Client: Which surface of the phosphohistidine phosphatase SixA, from Oceanospirillales, does this minibinder cover?

Target: MIELYLLRHGEAEPRATHDSQRRLTPHGQAEVLAAAEHLPAQLDVLLHSPYLRTHESALQVLKQRSASTVQVADWLTPEAPVDMALEQLSQYSGSVLLVTHNPLVSYLAARLSGQSVNQTSFGTGSLAHLQGDDVLPANLSFAWL

Starting binder: MKFTELDREFFEAFLARYGHIPPEDLTGDELEEYRFFVGRAGDEEDPIMRRARERFEEYERNR

This is the structural model for those sequences.
């Protein structure tokens, strides 16, 4: 049984010295704080990509919610192959939050739920809940939170 | 990295929503997606995607 939460990072500044170092805007921080109200009070695992905007989004979540484990996951980068991310994710159970990027977050939602592109496209700060027995294609329910 | 069927479907959806907006009017996060899809599509023969790449590359040269 997995309770999977997918969060696309909040709105980020348009530029930085390196793209991985773009910070959240004040609006992006607010987006994530609002989304976090829909998460359970306690998560088993929070995983975020190594990019600053996902790390900062995770920190906004943690202002309101807790997680037993918080880790950086290299398989959550924007260009990470969706099938690799599915393989890594299959190792987890319980309540899991992934803080990641488009297009990967949208691809994960589409593959796991079997929903269409139009039903699984994430904006910044969008949060979705997927649940089911196993991390398998078209096997999890899907709801926007 | 290969241009997958998912890449194509999501790029088409992206262009349906944002393709009529000049790149200079997009947000940084919309430009990030645009850059991802253009890079993944590469020399894709699809005329709409090729035109999108050309517009984005011109924007990048002139900003």
């Amino acid at each position: 049984m997995i309770e999977l939460y997918l969060l696309r990072h909040g709105e980020a500044e348009p530029r930085a010295t390196h793209d991985s170092q773009r910070r959240l805007t004040p609006h992006g921080q607010a987006e994530v704080l609002a989304a976090a109200e829909h998460l359970p009070a306690q998560l088993d695992v929070l995983l975020h990509s190594p990019y600053l905007r996902t790390h900062e989004s995770a920190l906004q979540v943690l202002k309101q919610r807790s997680a037993s484990t918080v880790q950086v996951a290299d398989w959550l980068t924007p260009e990470a192959p969706v099938d690799m991310a599915l393989e890594q994710l299959s190792q987890y159970s319980g309540s899991v939050l992934l803080v990641t990027h488009n297009p990967l977050v949208s691809y994960l939602a589409a593959r796991l739920s079997g929903q269409s592109v139009n039903q699984t496209s994430f904006g910044t700060g969008s949060l979705a809940h997927l649940q089911g027995d196993d991390v398998l294609p078209a096997n999890l329910s899907f709801a926007w939170l | 990295m290969k241009f997958t069927e998912l890449d194509r479907e999501f790029f088409e959806a992206f262009l349906a929503r944002y393709g009529h907006i000049p790149p200079e009017d997009l947000t940084g996060d919309e430009l990030e997606e645009y850059r991802f899809f253009v890079g993944r599509a590469g020399d894709e023969e699809d005329p709409i995607m090729r035109r999108a790449r050309e517009r984005f590359e011109e924007y990048e040269r002139n900003r």

Consultant: Its first helix lies on a largely hydrophobic patch around the target's Y107 and V117, while its second faces the target's R8, R22, R53 and P103. All the complexes are modelled, so structures and binding outcomes are predictions, not measurements. Each variant is compared with the reference, the best design so far.

Client: What happens with M to K at position 1, D to Y at position 7, F to L at position 10 and F to K at position 36?

Consultant: On the target, M1 touches P81, D7 hydrogen-bonds to Y107, F10 contacts S106, Y107, A110 and V117, and F36 meets E79 and P103. Predicted affinity falls sharply, leaving no reliable pose. Losing both aromatic rings may contribute.

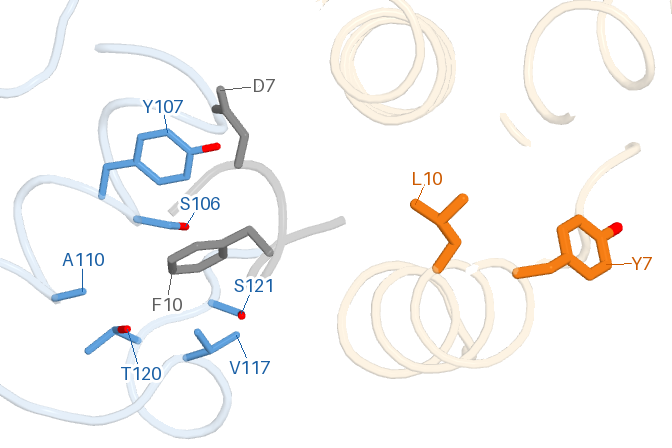
Changes F10 to L and D7 to Y, overlaid on the reference pose near target Y107 and V117, with old side chains gray, new ones orange and target residues blue. In every panel, a dashed line is a polar contact in that particular model; the text goes by what most predictions agree on, which may be fewer bonds.

Client: And E to R at position 9, E to V at positions 32 and 33, and F to E at position 36?

Consultant: E9 touches target V117, E32 pairs with target R22 and R53, E33 engages target R8 and N102, and F36 covers target P103. The modelled interface deteriorates. The new arginine hydrogen-bonds to target S116, but that probably cannot repay the lost salt bridges and packing.

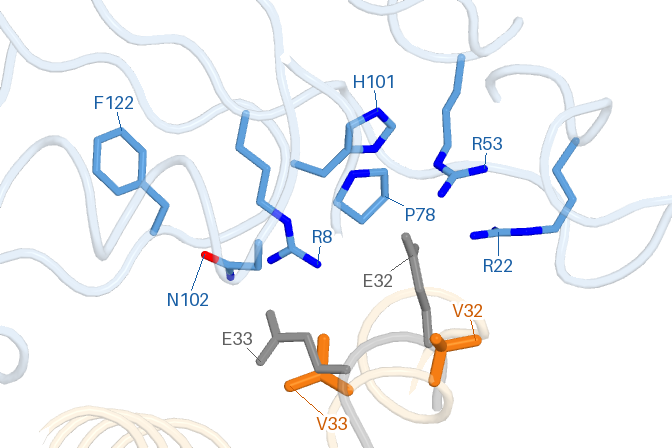
Changes E32 to V and E33 to V, near target R8, R22 and R53.

Client: What about F to M at position 3?

Consultant: This loop residue has no lasting target contact. Predicted affinity is essentially unchanged, and the reference stays. Methionine makes no steady contact either.

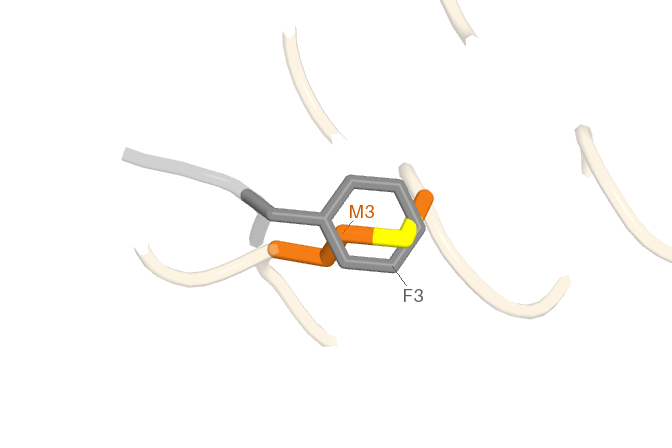
The change F3 to M, with no target residue nearby.

Client: D to Y at position 7, F to M at position 37 and R to W at position 63?

Consultant: D7 bonds to target Y107, F37 touches target P103, and R63 sits near the like-charged target R15. The variant is far less likely to bind, by the model, and has no dependable placement. Disrupted contacts on the two helices may outweigh any relief of repulsion.

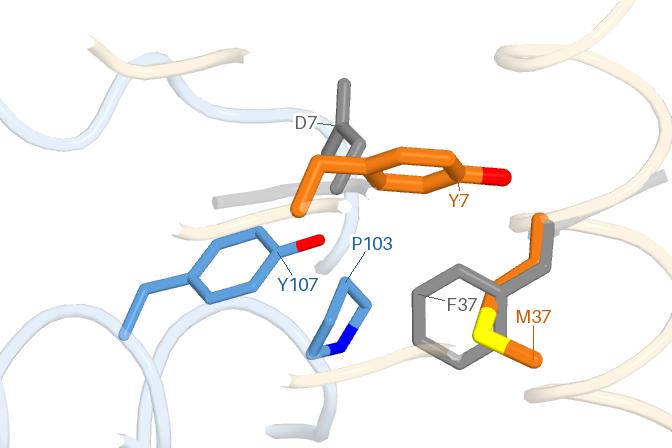
Changes D7 to Y and F37 to M, near target P103 and Y107.

Client: F to R at position 10, E to V at position 32, F to Y at position 36 and R to H at position 40?

Consultant: Both phenylalanines rest against the target, E32 forms salt bridges, and R40 grazes target E79. The modelled interface deteriorates severely, and the pose becomes uncertain. Putting a charge on the hydrophobic patch is one plausible cause.

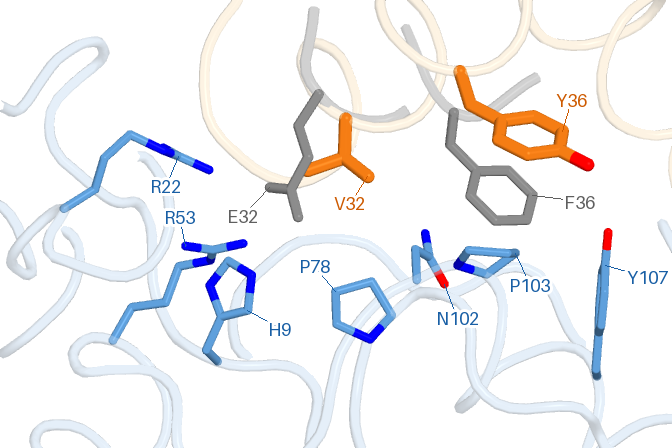
Changes F36 to Y and E32 to V, overlaid on the reference pose near target R22, R53 and P103.

Client: D to T at position 29, E to Q at position 32, E to D at position 33 and F to Y at position 36?

Consultant: These second-helix acids pair with the target's arginines, and F36 meets target P103. Predicted affinity falls steeply. No trustworthy pose emerges, perhaps because two charges vanish and another loses reach.

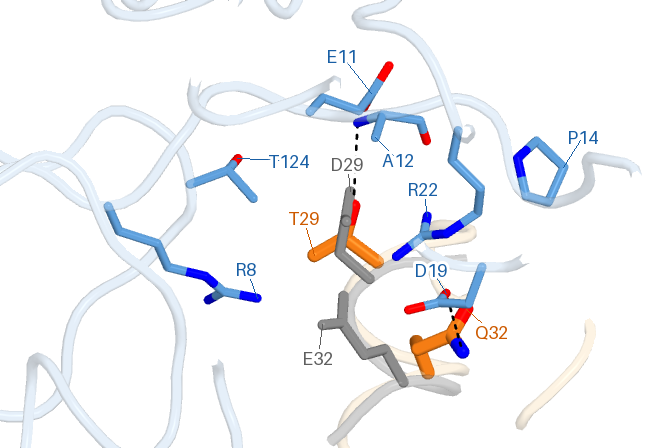
Changes D29 to T and E32 to Q, near target R8, D19 and R22.

Client: L to D at position 6, E to T at position 33 and F to L at position 37?

Consultant: L6 lies against target Y107 and R111, E33 pairs with target R8, and F37 touches target P103. Binding is less likely, by the model. D6 gains a salt bridge to target R111, but T33 only brushes the target and L37 loses contact, which probably costs more.

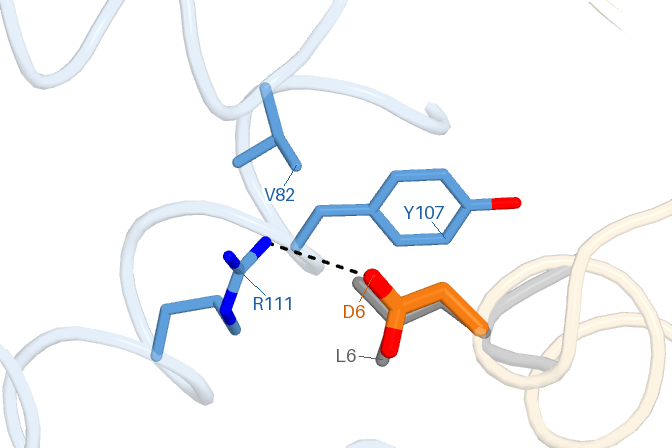
The change L6 to D, near target V82, Y107 and R111.

Client: What does E to L at position 9 do?

Consultant: E9, on the first helix, rests against target V117. Predicted affinity rises, making this the reference. Leucine touches the same valine, plausibly as a better nonpolar partner. The binder's R63 also no longer sits near target R15.

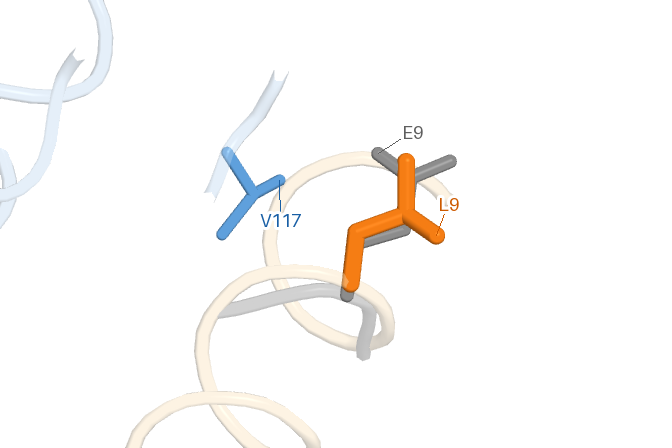
The change E9 to L, beside target V117.

Client: F to M at position 3, T to E at position 27 and F to L at position 36?

Consultant: Loop residues F3 and T27 have no steady partners, while F36 meets target E79 and P103. The modelled interface improves, and all three changes carry forward. E27 touches target P14 and forms a salt bridge with target R15, neighbouring G28 gains a backbone hydrogen bond to that proline, and L36 keeps the old contacts. M3 stays free. The newly attached loop is a likely reason, though it is not isolated.

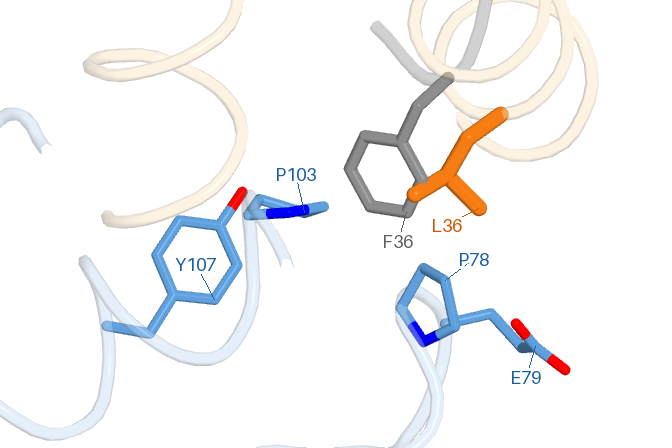
The change F36 to L, near target E79 and P103.

Client: A to L at position 13, Y to V at position 18 and R to K at position 40?

Consultant: Only R40 holds the target, hydrogen-bonding to its E79 backbone. Predicted affinity falls. L13 reaches target V117 and N118, but K40 loses the backbone bond, perhaps because lysine lacks arginine's reach and geometry.

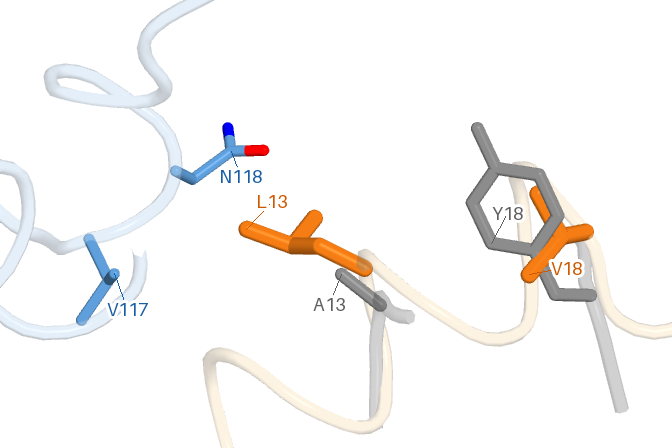
Changes A13 to L and Y18 to V, with target V117 and N118.

Client: L to I at position 6, F to E at position 10, E to Q at position 33 and L to Q at position 36?

Consultant: L6 and F10 cover target Y107 and V117, E33 pairs with target R8, and L36 meets target P103. By the model, binding becomes much less likely, with no convincing pose. Polar groups probably suit those nonpolar contacts poorly, and glutamine cannot form a salt bridge.

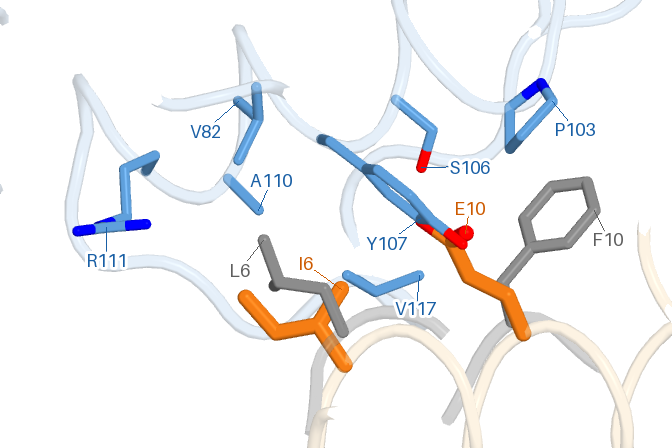
Changes F10 to E and L6 to I, overlaid on the reference pose near target Y107 and V117.

Client: L to K at position 6, D to N at position 29, E to D at position 32 and E to L at position 33?

Consultant: L6 sits on the hydrophobic patch, D29 now pairs with target R8, R22 and R53, E32 abuts target D19, and E33 shares target R8. Predicted affinity falls heavily, and the placement is unresolved. Neutralising positions 29 and 33 plausibly leaves the arginines without partners.

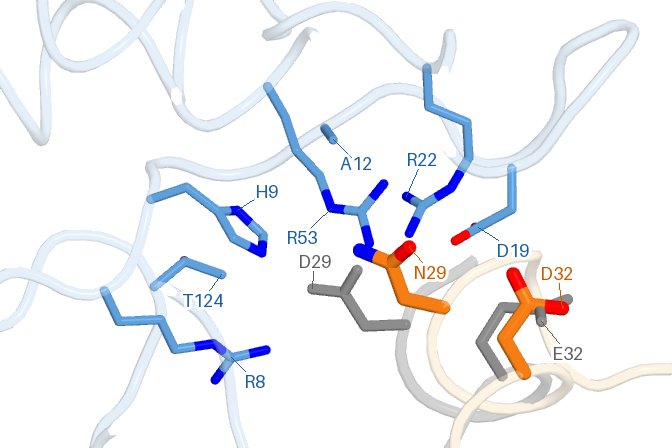
Changes D29 to N and E32 to D, overlaid on the reference pose near target R8, R22 and R53.

Client: L to E at position 9, A to L at position 13, E to A at position 24 and V to A at position 38?

Consultant: L9 by now only skims target V117, and the others have no stable contact. The modelled interface improves, and this becomes the reference. The restored E9 touches that valine and hydrogen-bonds to its backbone, L13 covers target V117 and N118, and both alanines stay clear. The added contacts may explain the gain, though L13 also appears in an earlier losing variant that lacks R40.

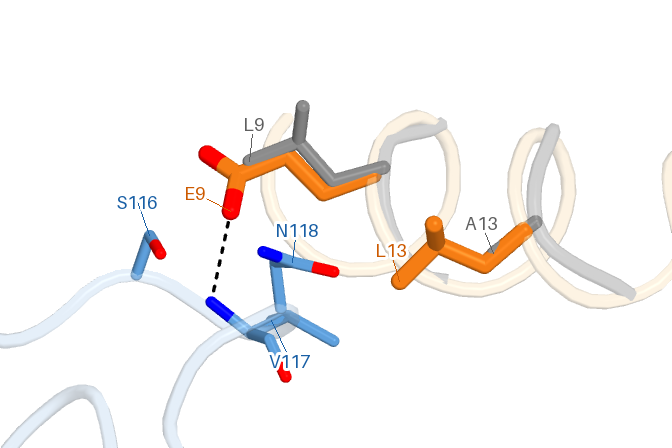
Changes L9 to E and A13 to L, near target S116, V117 and N118.

Client: How about L to R at position 36?

Consultant: L36 lies against target E79 and P103. This single change makes predicted affinity fall sharply. Arginine keeps both contacts, but E33 loses its salt bridge to target R8, R40 its bond to target E79, and D7 its packing against target Y107. A long, positive side chain here seems to unsettle the wider interface, despite the acid nearby.

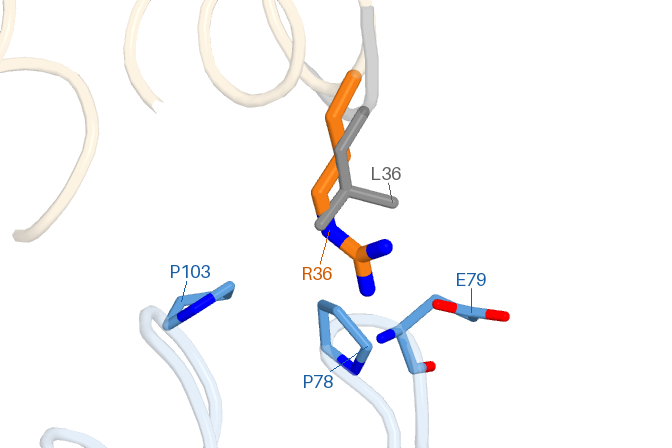
The change L36 to R, near target P78, E79 and P103.

Client: R to E at position 17, A to P at position 41 and R to A at position 55?

Consultant: None consistently touches the target. The modelled interface deteriorates. The replacements make no steady contacts either, and although F10 and F37 gain some packing, R40 loses its bond to target E79. Proline may distort the backbone next to R40.

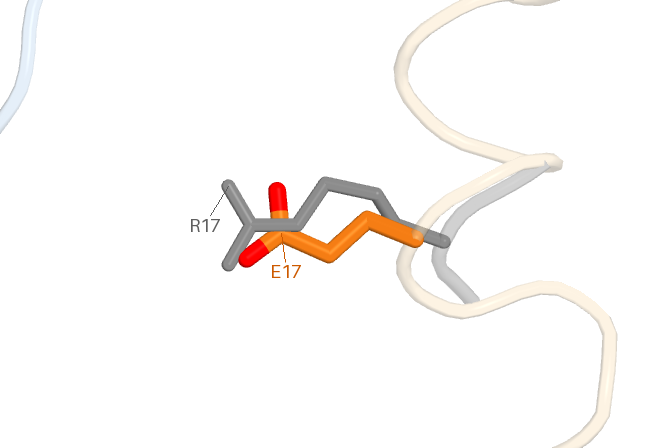
The change R17 to E, with no target residue nearby.

Client: L to A at position 6, E to L at position 9, F to M at position 10 and E to D at position 32?

Consultant: L6 and F10 touch target Y107, E9 bonds to target V117, and E32 neighbours target D19. The variant is much less likely to bind, by the model, and finds no clear pose. Since leucine at position 9 helps earlier, thinner packing at positions 6 and 10 is a likelier cause.

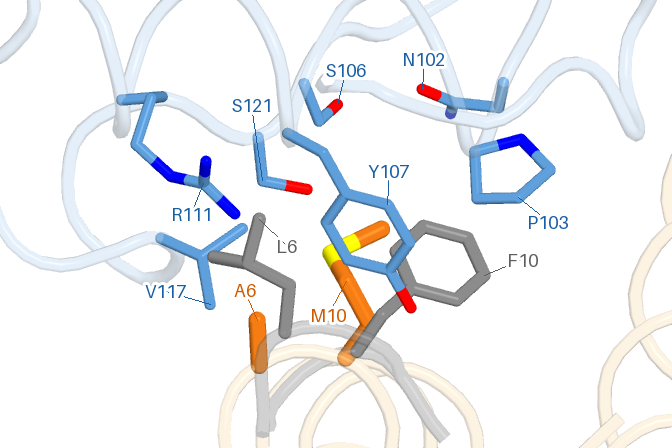
Changes F10 to M and L6 to A, near target P103, Y107 and V117.

Client: L to N at position 6, G to T at position 28, E to D at position 33 and R to E at position 40?

Consultant: Their target partners are Y107, P14, R8 and E79, respectively. The modelled interface deteriorates greatly, leaving no dependable contacts to interpret. Threonine may strain the loop, and E40 could repel target E79.

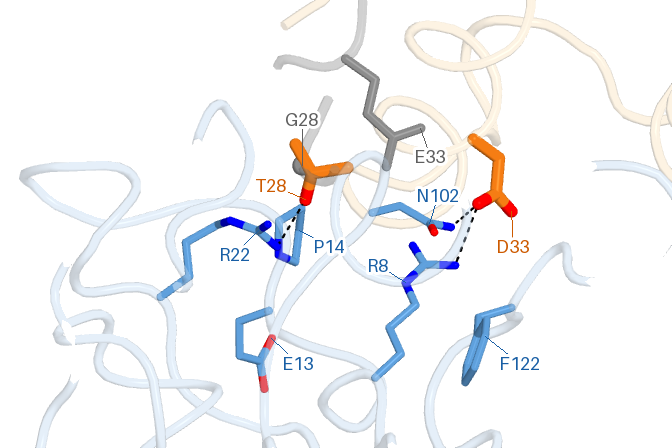
Changes G28 to T and E33 to D, near target R8, P14 and R22.

Client: L to A at position 6, F to A at position 10, L to Y at position 36 and A to L at position 41?

Consultant: L6 and F10 cover target Y107, L36 meets target P103, and A41 has no regular partner. Predicted affinity falls a long way, with no credible pose. Alanines are probably too small to cover the hydrophobic patch.

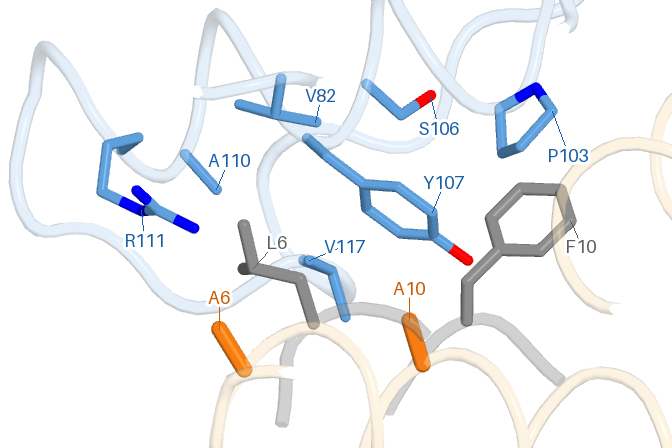
Changes F10 to A and L6 to A, near target P103, Y107 and V117.

Client: L to S at position 6, D to S at position 7, E to M at position 27 and E to D at position 33?

Consultant: L6 and D7 hold target Y107, while E27 and E33 pair with target R15 and R8. Binding is far less likely, by the model, and the binder's position is uncertain. The changes may weaken packing and charge pairing together.

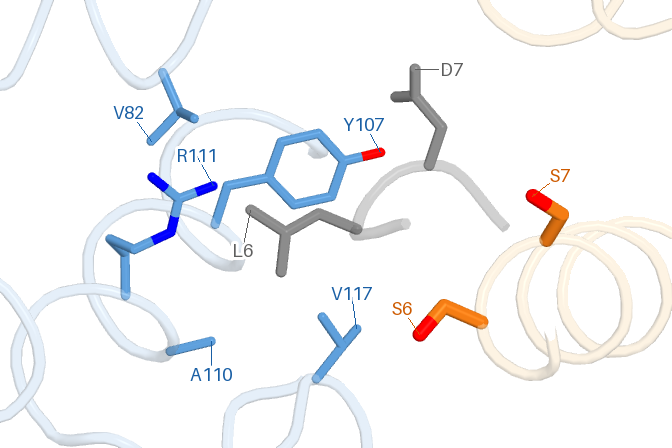
Changes L6 to S and D7 to S, overlaid on the reference pose near target Y107 and R111.

Client: Which design comes out best overall?

Consultant: The reference that combines the restored E9 with L13: MKMTELDREFFELFLARYGHIPPADLEGDELEEYRLFAGRAGDEEDPIMRRARERFEEYERNR

Its predicted affinity is far above that of the start, from which it differs by M3, L13, A24, E27, L36 and A38.

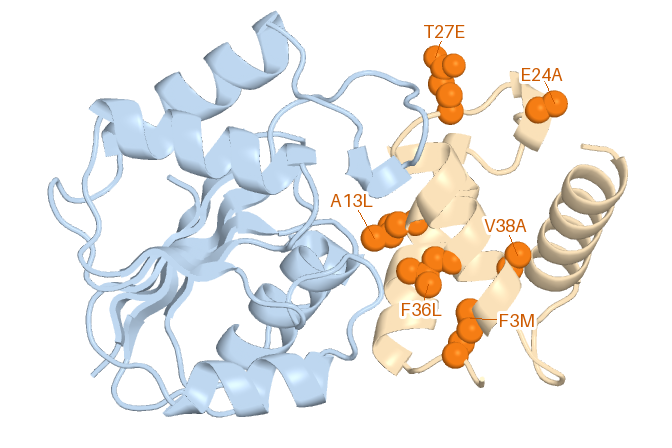
The final complex, with the target pale blue, the binder pale orange and side chains that differ from the start as orange spheres.

Client: So what does this target want from a binder?

Consultant: On the first helix, the predictions favor large nonpolar side chains, L6, F10 and L13, over the target's P103, Y107 and V117. Beside them, D7 and E9 hydrogen-bond to target Y107 and the V117 backbone.

They also favor acids facing the target's arginines: E27 for R15, D29 for R8, R22 and R53, and E33 for R8. The binder's G28 and R40 add hydrogen bonds to the target's backbone at P14 and E79, and leucine suits position 36, against target P103.

The clearest thing to avoid is arginine at position 36. The predictions also disfavor variants that replace L6, F10 or R40, neutralise D29, or shorten or neutralise E33, although those changes always come with others, so their individual costs remain inferences.